The target is an ATP-binding protein from Kineosporia.

Target sequence: MKDIPSRIPRHPHGLWTLADLAELAPVREQLGGLCRREPPVVLPPDSPVMAEPRRRVELVCTELVGNALRHGRPPVRVELASTATHWLITVQDAAPQEHPVLGSPVAEQIGGRGLAIVLALSSQAGWYVEGPSKTVWAEIPDLPPEELLRRLKLSSA

Starting minibinder: MKKKKKFTAVIKLIRKIGDTYFTVRLIIITDEPKEKVIKEFKKIVKELKEYFDEVEIEKIEIEN

Computed backbone of the complex, before any changes:
Amino acid sequence: MKDIPSRIPRHPHGLWTLADLAELAPVREQLGGLCRREPPVVLPPDSPVMAEPRRRVELVCTELVGNALRHGRPPVRVELASTATHWLITVQDAAPQEHPVLGSPVAEQIGGRGLAIVLALSSQAGWYVEGPSKTVWAEIPDLPPEELLRRLKLSSA
Amino acid sequence: MKKKKKFTAVIKLIRKIGDTYFTVRLIIITDEPKEKVIKEFKKIVKELKEYFDEVEIEKIEIEN
């Protein structure tokens, strides 16, 4: 099974269905508000905004969901889930019966810059196209990679 | 209800920050025609090289 990279049990946090771009900001805020751990992750003072998982998840949400709403076929379904170490965003659009658009690569719809942003914030990401359905996903670490966090601390010193 | 062929590609991307390497994988699974997928794949790799220090095709598979 390669639909999602991990078969580890996931905790579902939310499911949203969006029809247009006006719904993106409130959904992003709800999704970001669910990116909490118990106990909370403690970051050094003056940590950059992107050290927080919530902010990285929100940015990835903006890129993936925004792209699906602009270039895909509403309604767009968005799911947030987590594992012990990662947050998982899955974005699926409803495809039409005919699909010259279904033959288009997701990367062209997102654009190289948007895809690069998603990949810079993820441990893995990807998409699968199966028949009329297109699903894009990203796996975002709860904590930034240890080397990145270590680099950020040295810069702050 | 016949199962279509699947094209799977794994692209490894590396960012170098100082002496540290960060690795991320892009995983693509599609039942689109092979020729179309290869053309689009080349575009993706070319574009990502503008943003990452190394972009390497790690795996390509076709399932029948």

All structures here are modeled, and every statement about binding is a prediction drawn from a computed interface, not a measurement.

## Variant 1: position 44

Problem: The template, meaning the best design so far, begins as the starting binder. Its helix residue Ile44 rests against target Ala107 and Trp127. What does valine in place of Ile44 do?

Solution: Predicted binding is weaker. Valine keeps Ala107 but loses Trp127, probably because it is too short to bridge them.

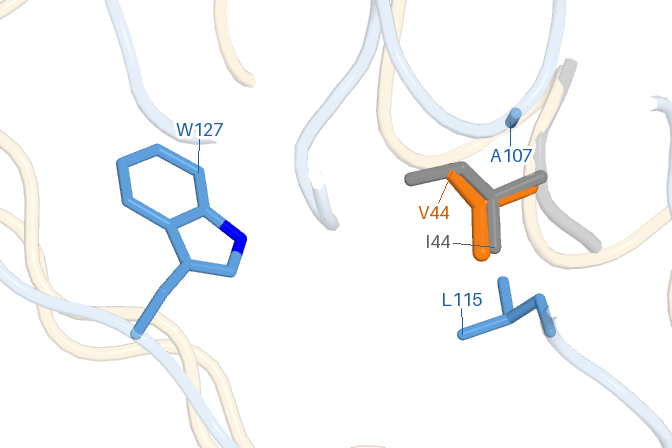
Valine in place of Ile44 near Ala107, Leu115 and Trp127, with the old side chain gray, the new one orange and target residues blue. Each close-up shows one of several predicted models, with close polar atoms joined by dashes; the description keeps to bonds found in a majority of the models.

## Variant 2: position 15

Problem: Arg15, on the binder's first strand, grazes target Ala120. How does tyrosine in place of Arg15 fare?

Solution: It underperforms in silico. The ring only brushes target Leu119 and Ala120, while binder Leu13 and Leu26 lose Leu119, which may explain the cost.

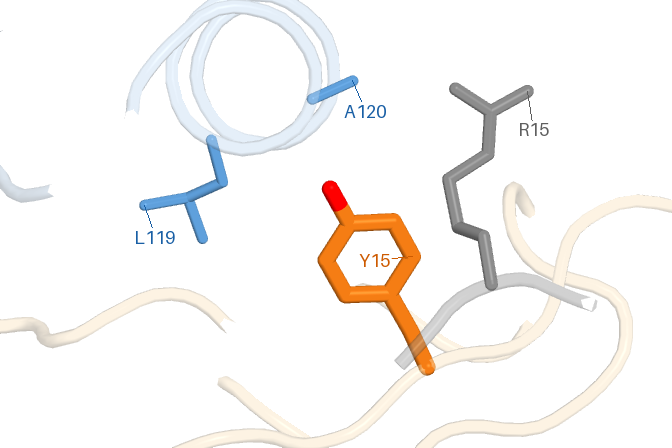
Tyrosine in place of Arg15, beside target Leu119 and Ala120.

## Variant 3: position 26

Problem: Leu26, on the binder's second strand, nestles among target Leu115, Leu119 and Trp127. What follows from methionine in place of Leu26?

Solution: Predicted binding weakens. Methionine loses Leu115, suggesting that branched leucine fills this hydrophobic patch better than a slender, flexible chain.

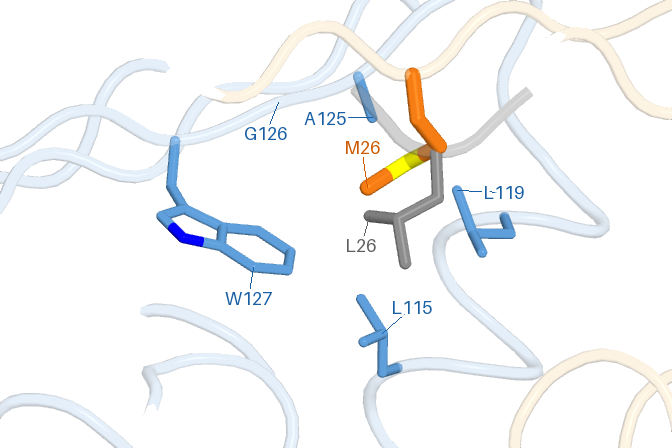
Methionine in place of Leu26, with target Leu115, Leu119 and Trp127.

## Variant 4: positions 27 and 48

Problem: Binder Ile27 pairs its backbone with target Ala125 and Trp127 and leans on Trp137, while helix residue Leu48 meets target Leu115, Ala116 and Leu119. What about tyrosine in place of Ile27 with valine in place of Leu48?

Solution: The pair underperforms in silico. Tyrosine keeps the old contacts and adds target Gln124, but valine falls short of Leu119. That gap may matter, though neither edit is isolated.

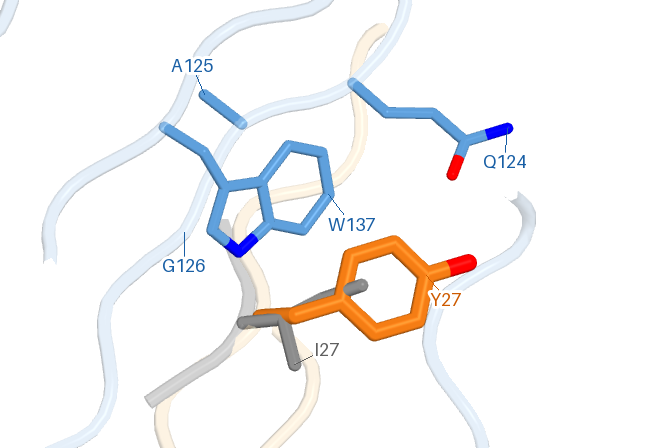
Tyrosine in place of Ile27, near target Gln124 and Trp137.

## Variant 5: position 25

Problem: On the binder's second strand, Arg25 forms backbone hydrogen bonds with target Ser123 and Ala125. What happens with asparagine in place of Arg25?

Solution: Predicted binding is weaker. Those bonds survive, but the binder repositions and its Leu13 and Val24 leave target Leu119. The local contacts do not explain the move.

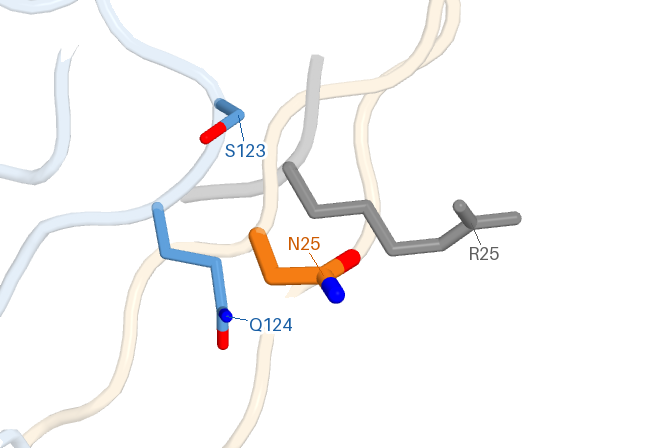
Asparagine in place of Arg25 near target Ser123 and Gln124, with the old binder overlaid on the new pose.

## Variant 6: position 48

Problem: Binder Leu48 faces the target helix at Leu115, Ala116 and Leu119. How does tryptophan in place of Leu48 perform?

Solution: It underperforms by a wide margin in silico. Tryptophan meets the same residues, but the binder moves and its Ile29 loses a backbone bond to target Val129. The bulky ring plausibly forces a poorer fit.

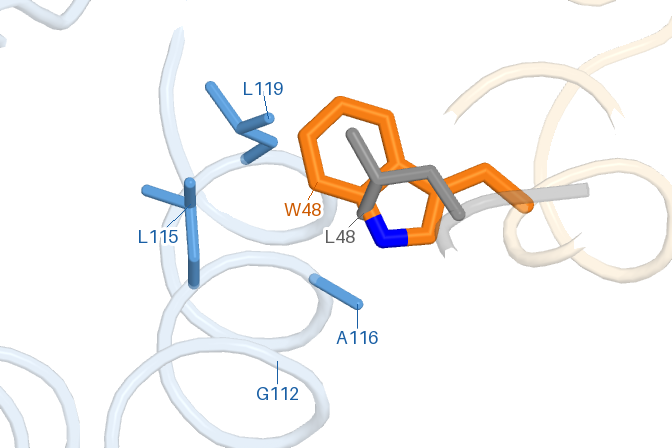
Tryptophan in place of Leu48, with target Leu115, Ala116 and Leu119.

## Variant 7: positions 27 and 47

Problem: Binder Ile27 touches target Trp137, and helix residue Glu47 hydrogen-bonds to the backbone of target Gly112. What comes of serine in place of Ile27 with methionine in place of Glu47?

Solution: Predicted binding weakens. Serine keeps the strand pairing but loses Trp137, methionine touches Gly112 without bonding, and the binder settles differently. Either loss could be responsible.

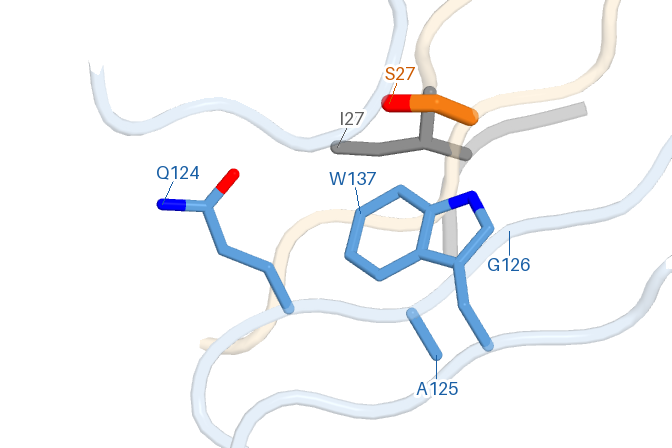
Serine in place of Ile27, near target Ala125 and Trp137.

## Variant 8: positions 27 and 43

Problem: Besides Ile27's contact with target Trp137, the binder has a salt bridge from helix residue Lys43 to target Glu108. What about lysine in place of Ile27 with glutamate in place of Lys43?

Solution: Predicted binding is much weaker. Both interactions vanish and the binder is displaced. Lysine may suit the aromatic surface poorly, and glutamate may repel Glu108, but their effects cannot be separated.

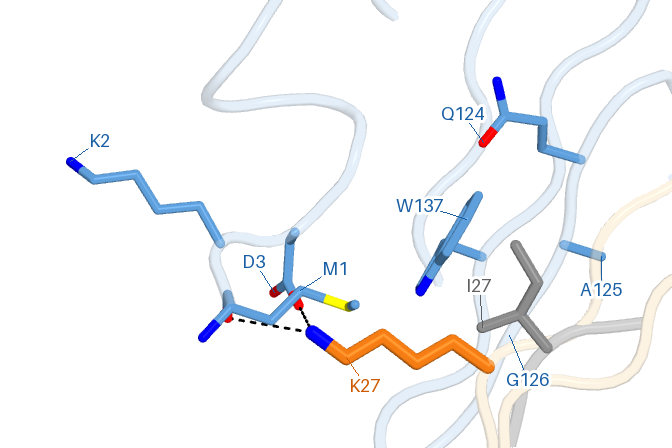
Lysine in place of Ile27, near target Asp3, Gln124 and Trp137.

## Variant 9: position 51

Problem: Tyr51, on the binder's helix, lies against target Gly112, Arg113 and Ala116. What does arginine in place of Tyr51 do?

Solution: It underperforms severely in silico. No reliable binding arrangement emerges, so its contacts are unknown. Removing a flat ring and bringing positive charge near Arg113 could both hurt.

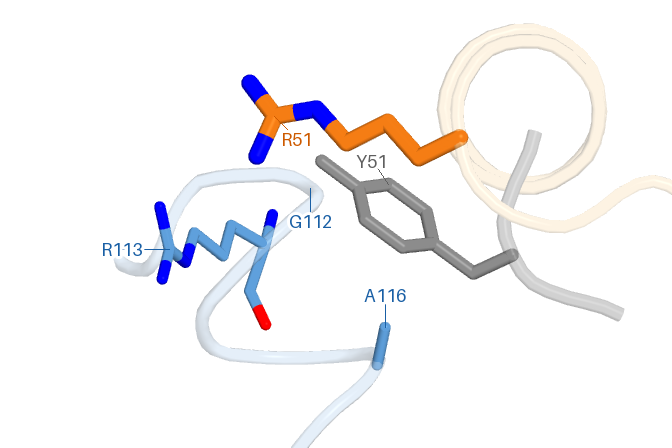
Arginine in place of Tyr51 near target Gly112, Arg113 and Ala116, with the variant overlaid on the earlier pose.

## Variant 10: position 28

Problem: Ile28, on the binder's second strand, sits against target Trp127. How does valine in place of Ile28 compare?

Solution: Predicted binding is weaker. Valine still reaches Trp127, but the binder shifts and its Leu13 and Val24 lose target Leu119. The smaller side chain may brace the interface less well.

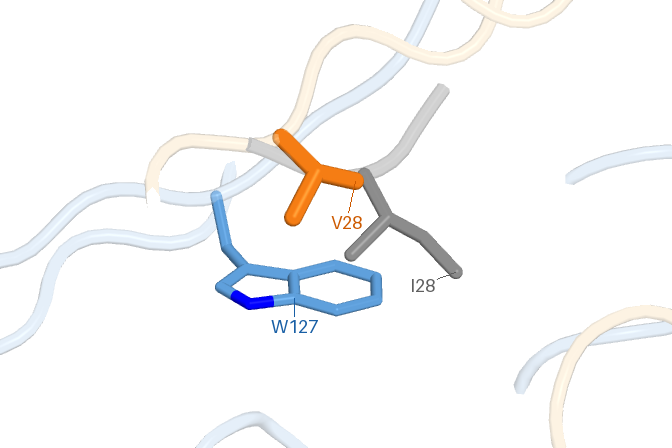
Valine in place of Ile28, beside target Trp127.

## Variant 11: positions 13 and 47

Problem: Leu13, on the binder's first strand, contacts target Leu119, and binder Glu47 bonds to target Gly112. What results from serine in place of Leu13 with aspartate in place of Glu47?

Solution: This variant underperforms in silico. Serine only skims Leu119, and aspartate finds no lasting partner. Both may be too short, though their shares are unknown.

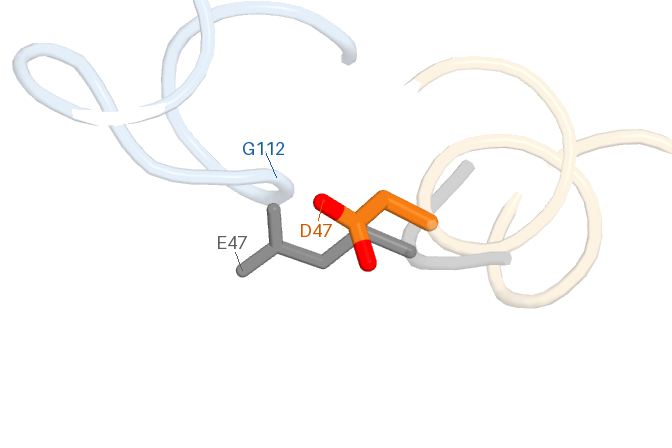
Aspartate in place of Glu47, near target Gly112.

## Variant 12: positions 43 and 63

Problem: Binder Lys43 pairs with target Glu108, while Glu63, in the binder's tail, has no regular partner. What about arginine in place of Lys43 with methionine in place of Glu63?

Solution: Predicted binding weakens. Neither new residue holds on to the target, and the binder moves. Keeping the positive charge does not preserve the salt bridge, although the tail edit may also matter.

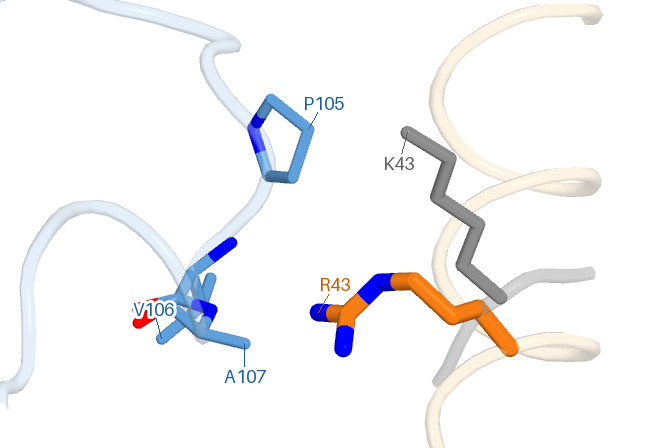
Arginine in place of Lys43 near target Pro105, Val106 and Ala107, with the old binder overlaid on the new pose.

## Variant 13: positions 20 and 22

Problem: Early in the binder's second strand, Thr20 touches target Glu147, and Phe22 touches target Pro145 and Leu148. What follows from isoleucine in place of both Thr20 and Phe22?

Solution: The pair outperforms the template in silico, and both edits are carried forward. Ile20 meets target Leu149, and Ile22 meets Pro145 and Glu146. Branched hydrophobic side chains favor strands and may fit this stretch better, but neither edit can be credited alone.

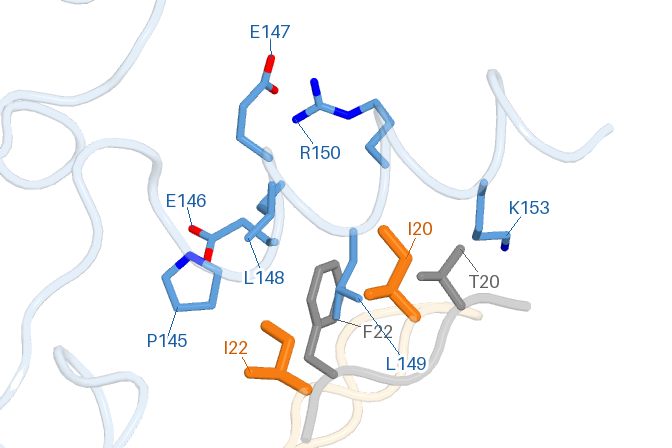
Isoleucine in place of Thr20 and Phe22, along target Pro145 to Leu149.

## Variant 14: position 47

Problem: In the new template, binder Glu47 only grazes target Gly112. What does proline in place of Glu47 do?

Solution: Predicted binding is weaker. Proline sits against Gly112, but binder Tyr51 loses that contact. Lacking a backbone NH, proline may distort the binder's helix.

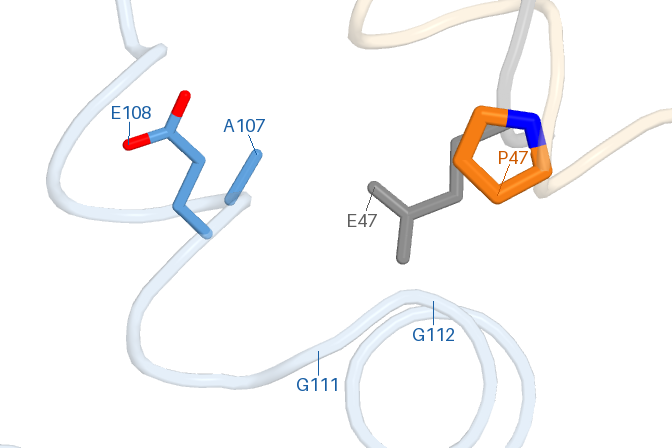
Proline in place of Glu47, near target Gly111 and Gly112.

## Variant 15: position 24

Problem: Val24, on the binder's second strand, rests against target Leu119 and Ser123. How does serine in place of Val24 fare?

Solution: Predicted binding is stronger, and serine joins the template. It hydrogen-bonds to the backbone of Leu119, while binder Phe52 gains target Ala120. A small hydroxyl probably suits this spot because carbonyls near the end of a helix often lack partners.

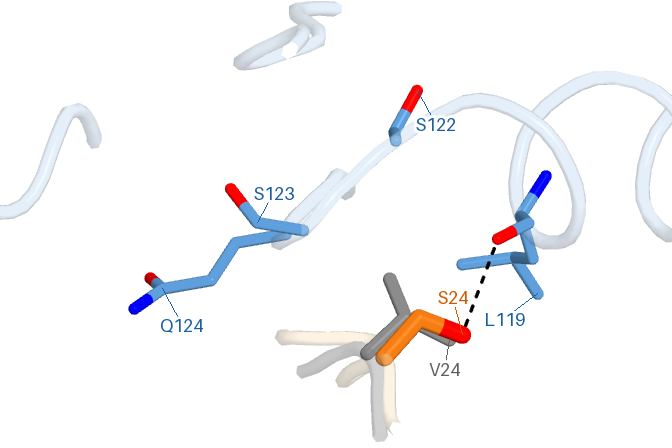
Serine in place of Val24, with target Leu119, Ser122 and Ser123.

## Variant 16: positions 7 and 40

Problem: Phe7, on the binder's first strand, stays clear of the target, while helix residue Glu40 touches target Glu108 despite their like charges. What about valine in place of Phe7 with leucine in place of Glu40?

Solution: The variant underperforms in silico. Neither new residue engages the target, and binder Thr30 and Asp31 lose their hold on target Val129 and Glu130. That loosening may outweigh any relief from repulsion.

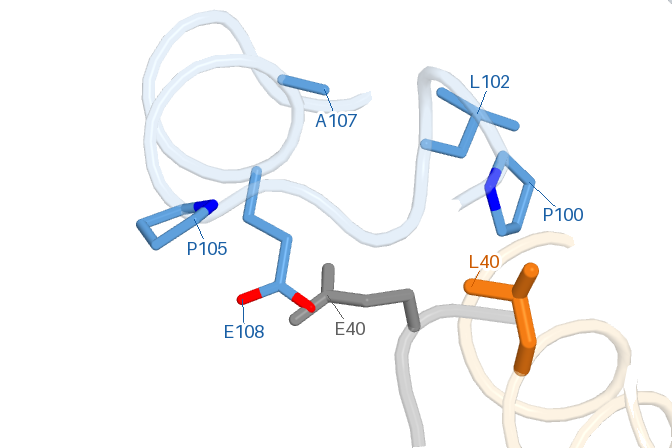
Leucine in place of Glu40, near target Pro105, Ala107 and Glu108.

## Variant 17: position 6

Problem: Binder loop residue Lys6 brushes target Tyr128. What happens with arginine in place of Lys6?

Solution: Predicted binding weakens. Arginine touches Tyr128 just as lightly, and the contacts offer no clear explanation.

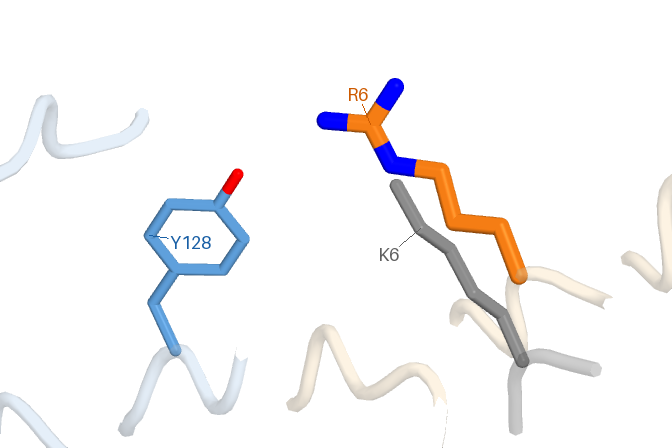
Arginine in place of Lys6, beside target Tyr128.

## Variant 18: positions 6 and 40

Problem: With binder Lys6 near target Tyr128 and binder Glu40 against target Glu108, how does arginine in place of Lys6 combine with leucine in place of Glu40?

Solution: Together they underperform in silico. Arginine bonds to the backbone of target Val129 and leucine skims target Ala107. However, the binder moves and its Thr30 and Asp31 again let go, which may cancel the gain.

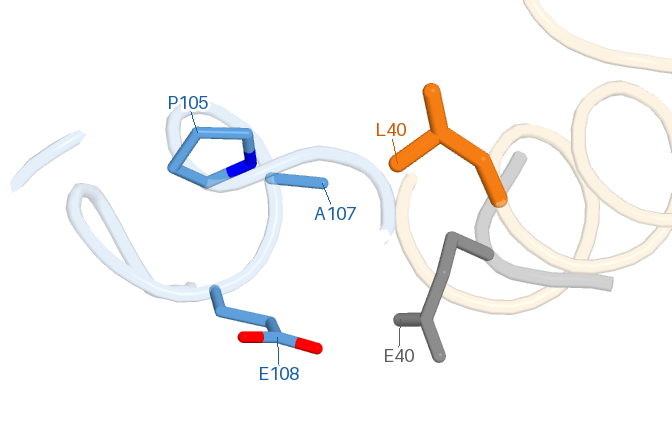
Leucine in place of Glu40, with target Pro105, Ala107 and Glu108.

## Variant 19: position 40

Problem: Binder Glu40 lies against target Glu108. What does leucine in place of Glu40 do by itself?

Solution: Predicted binding is weaker. Leucine only grazes target Ala107 and Trp127, and the same Thr30 and Asp31 contacts disappear. This edit alone is enough to lose them, suggesting that Glu40 helps seat the end of the binder's strand.

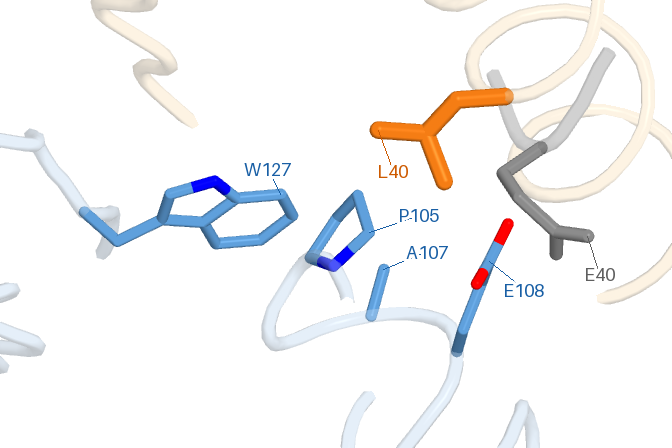
Leucine in place of Glu40, near target Ala107, Glu108 and Trp127.

## What the predictions favor

The best design is variant 15, with isoleucine in place of Thr20 and Phe22 and serine in place of Val24. Its predicted binding is much stronger than the starting binder's, and its interface is modeled with confidence.

Final sequence: MKKKKKFTAVIKLIRKIGDIYITSRLIIITDEPKEKVIKEFKKIVKELKEYFDEVEIEKIEIEN

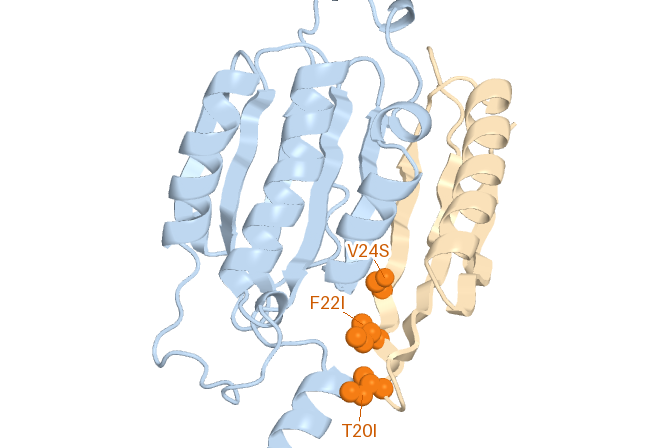
The final complex, with the target pale blue, the binder pale orange and the changed side chains as orange spheres.

The predictions favor a binder strand that pairs through Arg25, Ile27, Ile29 and Asp31 with the backbone of target Ser123, Ala125, Trp127 and Val129. Beside it, binder Leu13, Leu26, Ile28, Ile44 and Leu48 cover the hydrophobic surface around target Ala107, Leu115, Ala116, Leu119 and Trp127. Medium-sized branched side chains fare best there, and binder Ile27 supplies one for target Trp137.

At the edges, the models favor binder Tyr51 against target Arg113 and Ala116, and a small hydrogen-bond donor at position 24 for the backbone of target Leu119. They also favor isoleucines at 20 and 22, tested only together, with Ile20 finally resting on target Glu147.

They disfavor shrinking the hydrophobic side chains at binder positions 28 and 44, and placing tryptophan at 48, arginine at 51 or proline at 47. Binder Glu40 is better kept than exchanged for leucine, even beside a like charge.